# A minibinder against a Stage 0 sporulation protein A homolog

The binder covered a surface of acidic side chains, exposed hydrophobic residues and a neighbouring loop on the Stage 0 sporulation protein A homolog from Desulfosporosinus.

Target sequence: MKLLFIEHKTNSSKTLNTRLKREGYVVDSIHDGEIGLELALLGSYDLIVLDSFLPMINGLNFIKELRAHDIAAPILVLHTNNDIKFMINCLDAGADDYLLKPFSLEVFLARLRALSRRIDKDYIDNELIVAGLVLNTLKCRVAKGNSVIKLSAKETLLLETLMRNYGNVVTKERIFERLWGANSVIEFANVDLYICYLRKKIGASTIKTVRNIGYYLEQTK

Starting binder, 67 residues: RRLTEAELRARKRRLLNLMIRRIQAGYSEDLRDLIKDSMGDDGAAIVADMTDDELIEQFERMIRRLE

This is the structural model for those sequences.
């Protein structure tokens, strides 16, 4: 699951970011509302968490702008004031849920899990079953035969991408955009390295290379 | 609705120009943190050795490639 977190920078922000990564999210955190809006408008995130107290941009207008551009990603709004009118306006503008500060970390994570279940309508309970693999996209675990294998969050996104495109070549450019998101214009990552990591974990014969083009998933023969 | 390739390029160019303006205004730390979070240890090592001017130059090169 790829998450955009648009928040005011605080000491607690680092703790929350660290916990989200441990829960299996690939997280982009930004403290600039205008840059955050442009990132969200590129459409590469599965979930958006929005702090309503952003400098330079109104949180309600952020939601309206996203929905006007047909960005369907679920939005969880974080707010510090029990302003019922503001909360209603955010939900009516297209936010999916809200949470008042201070909040329980466990409640926050539970609301994210609930929203993530609404994204994966084609598959049951965040599980993808393809080519003899059972991938849990949030728990970052893949079952192969009697073995359960732990994956990193980026390895999980990679395997999900290959499984959703089973039998078809996925280009390196498509993989790069999925793993590193809307800011794929930043040329610092190596797709081939993550393919190598994944092959070591699930078996080299399960992932095929099309030289200079990309990779695809094939059932073991 | 999915963005066309032209719309996507225009949005990427707008994003890169915003990033350049934030660096020029002295707010590069948030952008360096974004790159580090997105790219992991590889991105952190690369960005740690770059000056603000070098980072701007990299983004300007990327804008030119969006032709």
């Amino acid at each position: 699951m790829k998450l955009l977190f648009i928040e005011h920078k605080t000491n607690s922000s680092k703790t929350l970011n660290t916990r989200l990564k441990r829960e299996g999210y690939v997280v982009d955190s930004i403290h600039d509302g205008e840059i955050g809006l442009e990132l969200a408008l590129l459409g590469s995130y599965d979930l958006i968490v929005l702090d309503s107290f952003l400098p330079m941009i109104n949180g309600l207008n952020f939601i309206k702008e996203l929905r006007a551009h047909d960005i369907a990603a679920p939005i969880l709004v974080l707010h510090t004031n029990n302003d019922i009118k503001f909360m209603i306006n955010c939900l009516d503008a297209g936010a999916d849920d809200y949470l008042l500060k201070p909040f329980s970390l466990e409640v926050f994570l539970a609301r994210l899990r609930a929203l993530s279940r609404r994204i994966d309508k084609d598959y049951i309970d965040n599980e993808l079953i393809v080519a003899g693999l059972v991938l849990n996209t949030l728990k970052c675990r893949v079952a192969k035969g009697n073995s359960v294998i732990k994956l990193s969050a980026k390895e999980t996104l990679l395997l999900e991408t290959l499984m959703r495109n089973y039998g078809n070549v996925v280009t390196k450019e498509r993989i790069f955009e999925r793993l590193w998101g809307a800011n794929s214009v930043i040329e610092f990552a190596n797709v081939d390295l993550y393919i190598c990591y994944l092959r070591k974990k699930i078996g080299a014969s399960t992932i095929k290379t099309v030289r200079n083009i990309g990779y695809y998933l094939e059932q073991t023969k | 609705r999915r963005l066309t390739e032209a719309e996507l390029r225009a949005r990427k160019r707008r994003l890169l120009n915003l990033m350049i303006r934030r660096i020029q205004a002295g707010y590069s730390e948030d952008l360096r943190d974004l790159i580090k979070d997105s790219m992991g240890d590889d991105g952190a090592a690369i960005v740690a050795d770059m000056t603000d001017d070098e980072l701007i130059e990299q983004f300007e090169r990327m804008i030119r490639r969006l032709e």

Binder helix 1 lay along the target helix carrying E34, I35, E38 and L39. Helix 2 crossed the target's strand at D28 and I30 and reached its loop around I186 and F188, which helices 3 and 4 also touched.

All structures and outcomes here were computed, and none was measured in an assay. Each design was built on the best one so far, called the reference, and compared with it. Swaps were carried forward only when a design became the new reference.

## The target's strand and acidic helix

Design 1 swapped D to S at position 37 and S to E at position 38. The pair was predicted to be detrimental to binding relative to the reference. In binder helix 2, D37 had made a hydrogen bond to target N17 and a salt bridge to K21, whereas serine only grazed target V27. Position 38 lost its backbone hydrogen bond to target K154 and put a carboxylate beside target D28. Lost pairing and charge repulsion were both plausible costs.

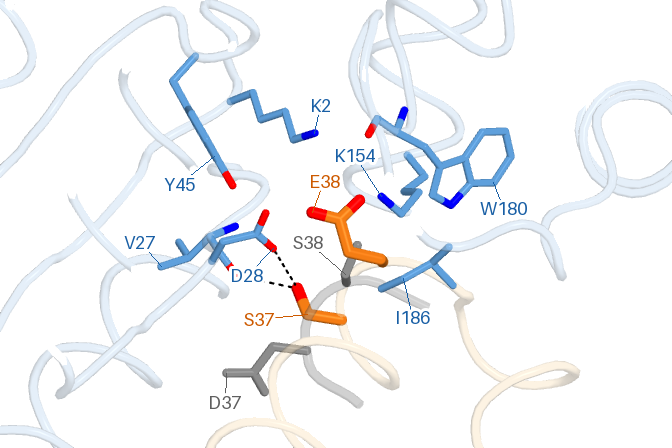
D to S at position 37 and S to E at position 38 near target V27, D28 and K154, with old side chains gray, new ones orange and target residues blue. Dashes in these pictures mark polar contacts in a single prediction; the description keeps to bonds found in a majority of the models.

Design 2 combined L to N at position 18 with I to Y at position 35. The computed verdict was greatly reduced binding. Binder L18 had rested against target E34, I35 and E38, which the polar asparagine hardly reached. Binder position 35 exchanged contact with target I186 for packing and a backbone hydrogen bond at N183. Binder R22 also lost its salt bridge to target E34. Poorer hydrophobic packing may have mattered, but neither swap was isolated.

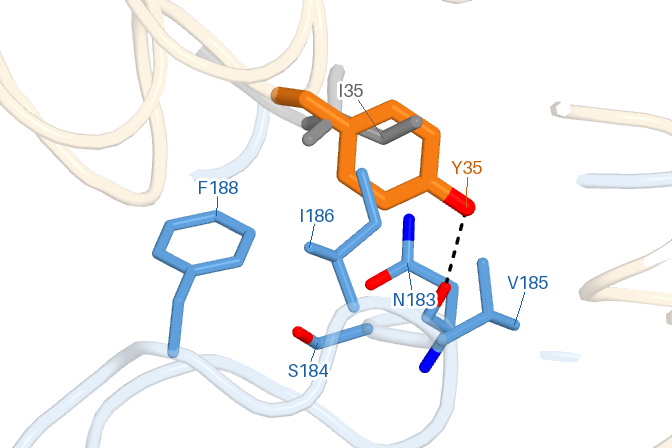
I to Y at position 35, beside target N183, V185, I186 and F188.

Design 3 set R to F at position 22 and F to W at position 59 against the reference: much weaker predicted binding. The ring at 22 still touched target D32 and I35 but could not replace arginine's salt bridges to D32 and E34. In helix 4, W59 met target V185, where phenylalanine had only brushed I186. Binder L15 and M19 also lost contacts with the acidic helix. The missing charge was a reasonable suspect, although the larger W59 could have contributed.

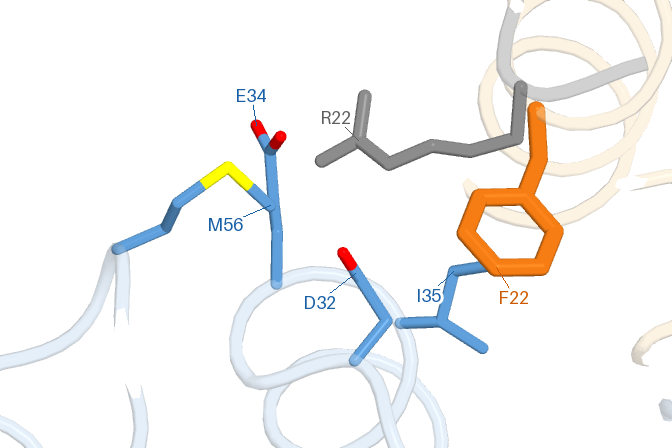
R to F at position 22, with target D32, E34 and I35.

## The edges of the interface and the target's L42

Design 4 swapped R to K at position 1 and D to Y at position 33. Relative to the reference, the pair was expected to be neutral for binding. The binder's first residue lost its contact with target D70. Position 33 gave up a salt bridge to target K9 and lay against S29 and H31 instead. New contacts elsewhere, including binder E5 with target R174, may have offset these losses, or the old contacts may have mattered little.

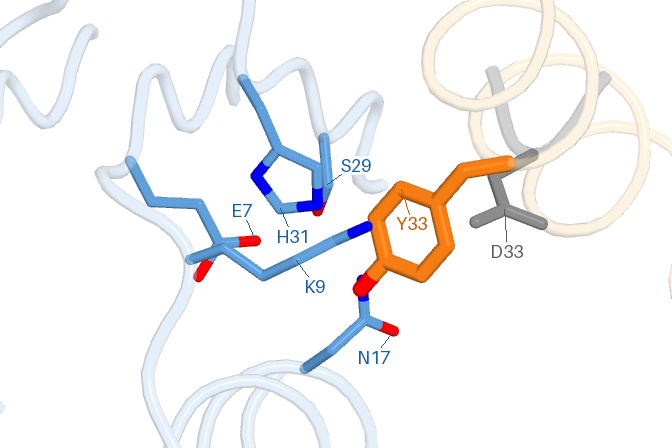
D to Y at position 33, near target K9, S29 and H31.

Design 5 swapped R to M at position 11 and M to W at position 39. The verdict was a large fall in predicted binding. Binder R11 had formed a salt bridge with target E38 and a hydrogen bond with H69, while methionine offered only packing against target L41 and L42. Tryptophan at 39 extended that position's contacts from target F188 to W180, N183 and I186 as well. The added packing evidently did not rescue the pair, whether the cost lay in lost polar bonds or in bulk beside the loop.

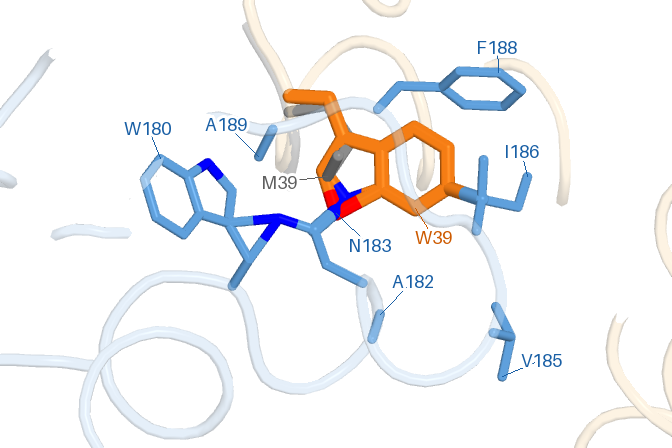
M to W at position 39, among target W180, N183, I186 and F188.

Design 6 set L to F at position 8 against the reference: stronger predicted binding. Near the start of helix 1, leucine had scarcely reached target L42. Phenylalanine lay against L42, E173, R174 and E177, suggesting that its broad ring covered both the target's leucine and the carbon stems of the charged residues. Nearby, binder R2, L3 and E5 gained contacts with target N165, L42 and R174, respectively, although a few contacts farther away were lost. This design became the reference, and F8 was carried forward.

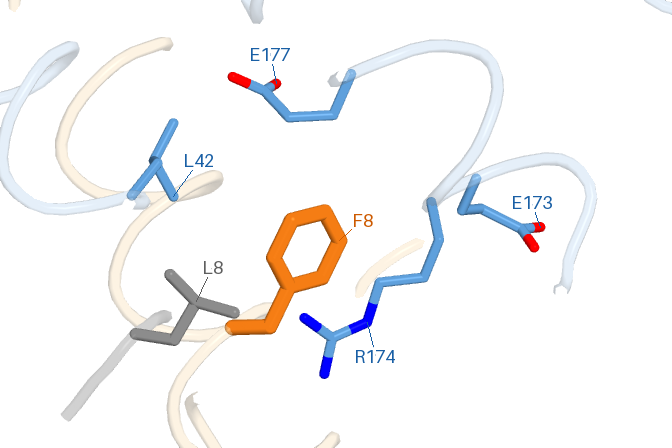
L to F at position 8, with target L42, E173, R174 and E177.

## Binder helix 2 over the strand

Design 7 swapped L to Y at both positions 18 and 34. The pair was modelled as detrimental to binding relative to the new reference. Binder Y18 kept leucine's contacts, added target E38 and formed a hydrogen bond to E34. Binder Y34 stayed over target D28 and I30 while reaching L39, N183 and the backbone of A182. However, binder R11 lost its salt bridge to target E38, so the larger rings may have gained contacts at a neighbour's expense.

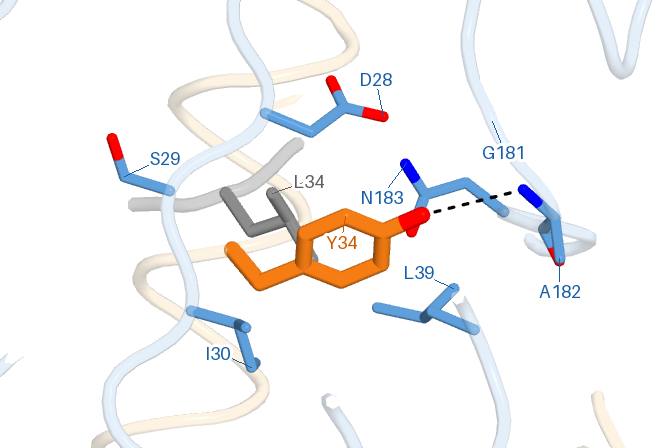
L to Y at position 34, near target D28, I30, L39, A182 and N183.

Design 8 swapped L to Q at position 34 alone. The computed verdict was essentially unchanged binding. Glutamine kept the contact with target I30 and dropped the one with D28, which suggested that this position did not need a fully hydrophobic side chain.

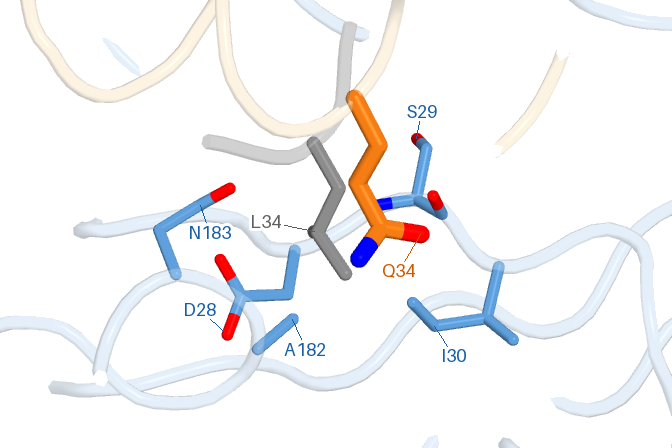
L to Q at position 34, beside target D28, S29 and I30.

## Binder helix 4 and the N-terminal loop

Design 9 set T to S at position 4 and M to F at position 62 against the reference: roughly equivalent predicted binding. Binder S4 made a backbone hydrogen bond with target R174, which threonine had only skimmed. In helix 4, position 62 moved from target I186 to S184 and V185, apparently trading one patch of the loop for another.

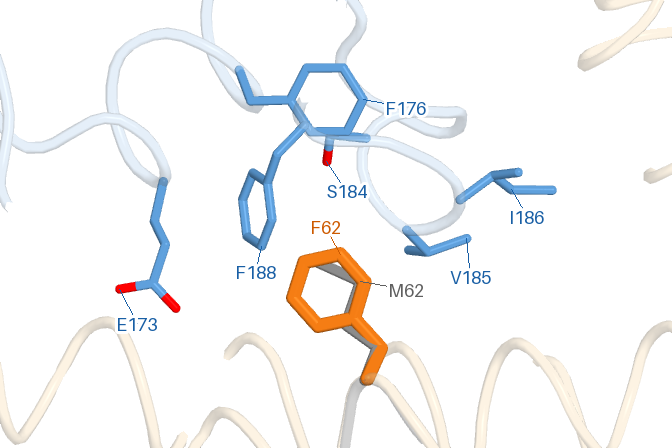
M to F at position 62, with target S184, V185 and I186.

Design 10 took T to S at position 4 by itself. The swap was predicted to be neutral for binding. This time serine, like threonine, made only glancing contact with target R174, so the hydrogen bond in design 9 did not appear to be a dependable result of the swap. Binder K12 gained contact with target L42 without evident benefit.

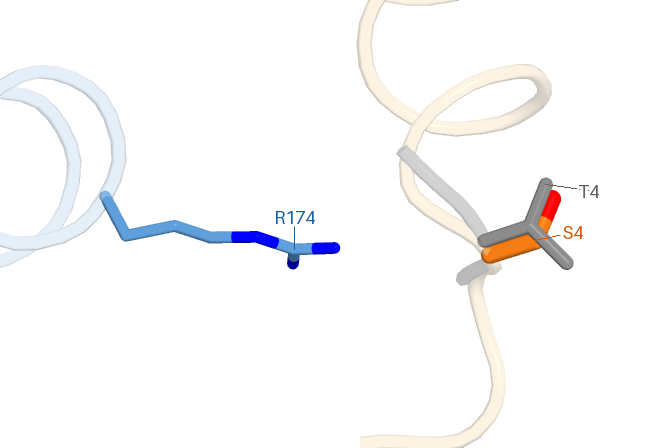
T to S at position 4, next to target R174.

## Binder helix 1 along the acidic helix

Design 11 swapped R to G at position 22. The verdict was reduced binding in the prediction. Glycine made no lasting target contact, and the salt bridges to target D32 and E34 disappeared, as did the contact of binder F59 with target V185. This single swap supported the reading of design 3 that the acidic pair favored a positive partner, though glycine could also have loosened the helix.

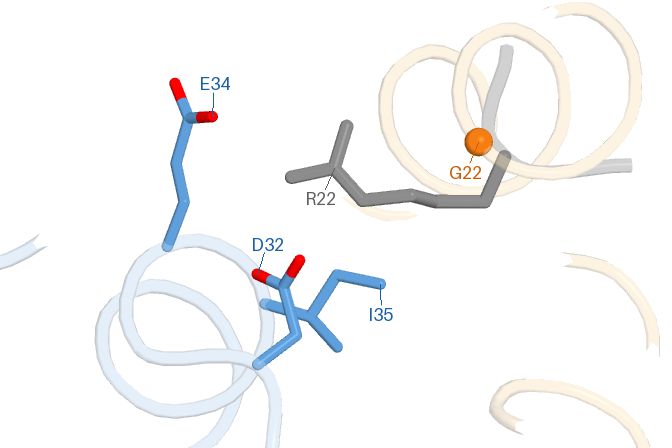
R to G at position 22, near target D32, E34 and I35.

Design 12 set L to R at position 18 and S to V at position 38 against the reference: far weaker predicted binding. Binder R18 formed salt bridges with target E34 and E38 but left target I35, and binder R11 lost its own bridge to E38. The two arginines may have competed. Valine at 38 touched target D28, A182 and N183 but lacked serine's hydrogen bonds to D28 and K154. Either swap could have driven the decline.

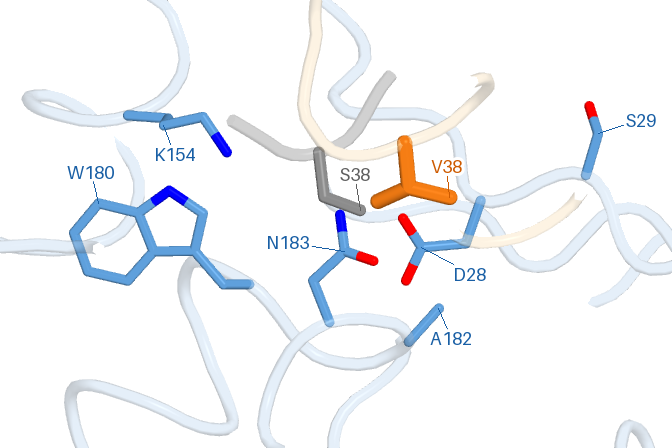
S to V at position 38, among target D28, K154, A182 and N183.

Design 13 swapped L to I at position 18. Relative to the reference, it was expected to be neutral for binding. Isoleucine kept target E34 and touched E38 in place of I35, while binder L15 picked up target I35. A hydrophobic residue of the same size therefore seemed sufficient, even though binder S38 lost its backbone hydrogen bond to target K154.

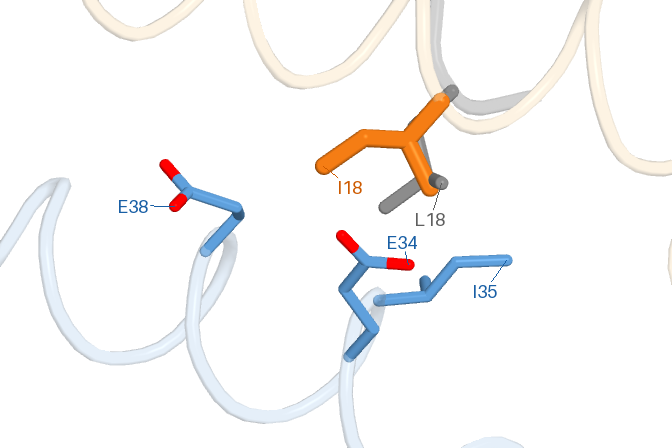
L to I at position 18, with target E34, I35 and E38.

## Binder helix 2 between strand and loop

Design 14 swapped L to S at position 34. The modelled verdict was about the same binding. Serine left target D28, stayed on I30 and made a hydrogen bond to the backbone of target H31, while the bond between binder S38 and target K154 again dropped out. As with glutamine, a polar residue appeared to be tolerated here.

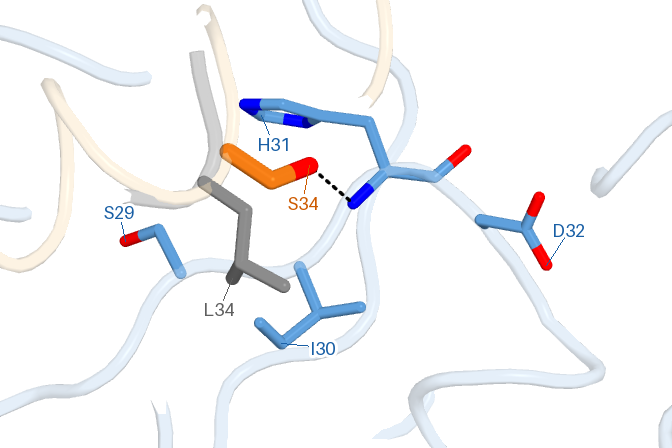
L to S at position 34 near target I30 and H31, with the old binder superimposed on the new pose.

Design 15 set I to A at position 35 and M to D at position 39 against the reference: stronger predicted binding. Binder position 35 only grazed target N183, both before and after. Position 39 left target F188, settled against S184 and I186, and formed hydrogen bonds to S184 and the backbone of V185. A short carboxylate can accept hydrogen bonds from a loop's hydroxyl and amide groups, which offered a plausible explanation, but the smaller A35 may also have made room. Binder E5 gained a hydrogen bond to target T171, and binder K12 a salt bridge to target E173. Both swaps were kept.

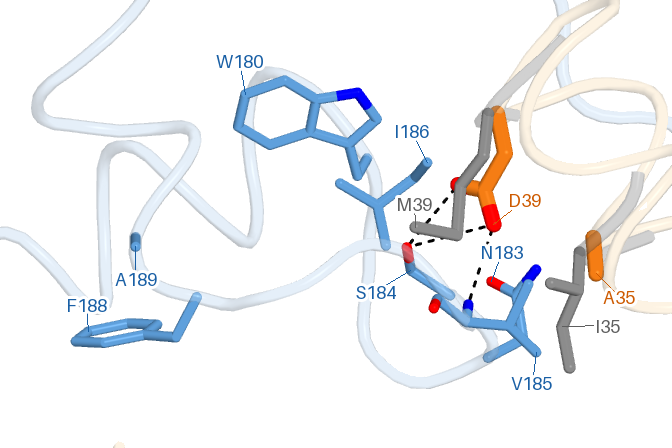
I to A at position 35 and M to D at position 39, beside target N183, S184, V185, I186 and F188.

## The whole interface

Design 15 was the best overall. With F8, A35 and D39, it was predicted to bind far better than the starting binder, and its interface was modelled with confidence.

Final binder: RRLTEAEFRARKRRLLNLMIRRIQAGYSEDLRDLAKDSDGDDGAAIVADMTDDELIEQFERMIRRLE

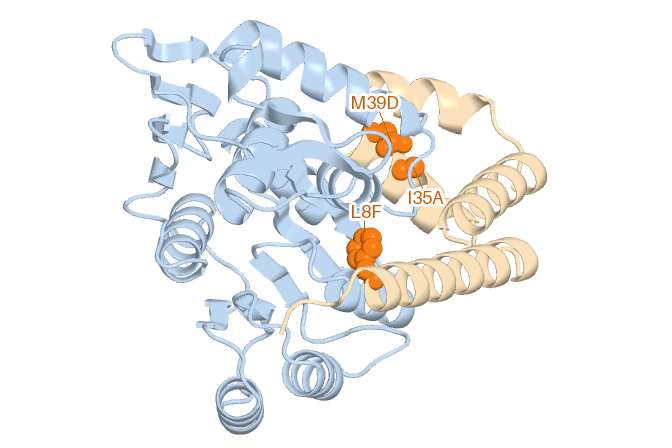
The final complex, with the target pale blue, the binder pale orange and the side chains that differed from the start shown as orange spheres.

On binder helix 1, the predictions favored phenylalanine at position 8, covering target L42, E173, R174 and E177, and arginine at 22, facing target D32 and E34. Single swaps supported both. Position 18 did equally well with leucine or isoleucine. Arginine at 11 also looked worth keeping, since every design that lost its salt bridge to target E38 fared worse, though each carried two swaps.

On helix 2, the predictions favored alanine at 35 together with aspartate at 39, which bonded to the target's loop, and keeping the short polar D37 and S38. Position 34 accepted leucine, glutamine or serine, all touching target I30.

The predictions argued against removing the charge at 22. On the less certain evidence of paired swaps, they also disfavored asparagine, tyrosine or arginine at 18, glutamate or valine at 38 beside target D28, and larger aromatic residues at 35, 39 or 59. Added contacts were generally a poor trade when they came with the loss of the salt bridges made by binder R11 or R22.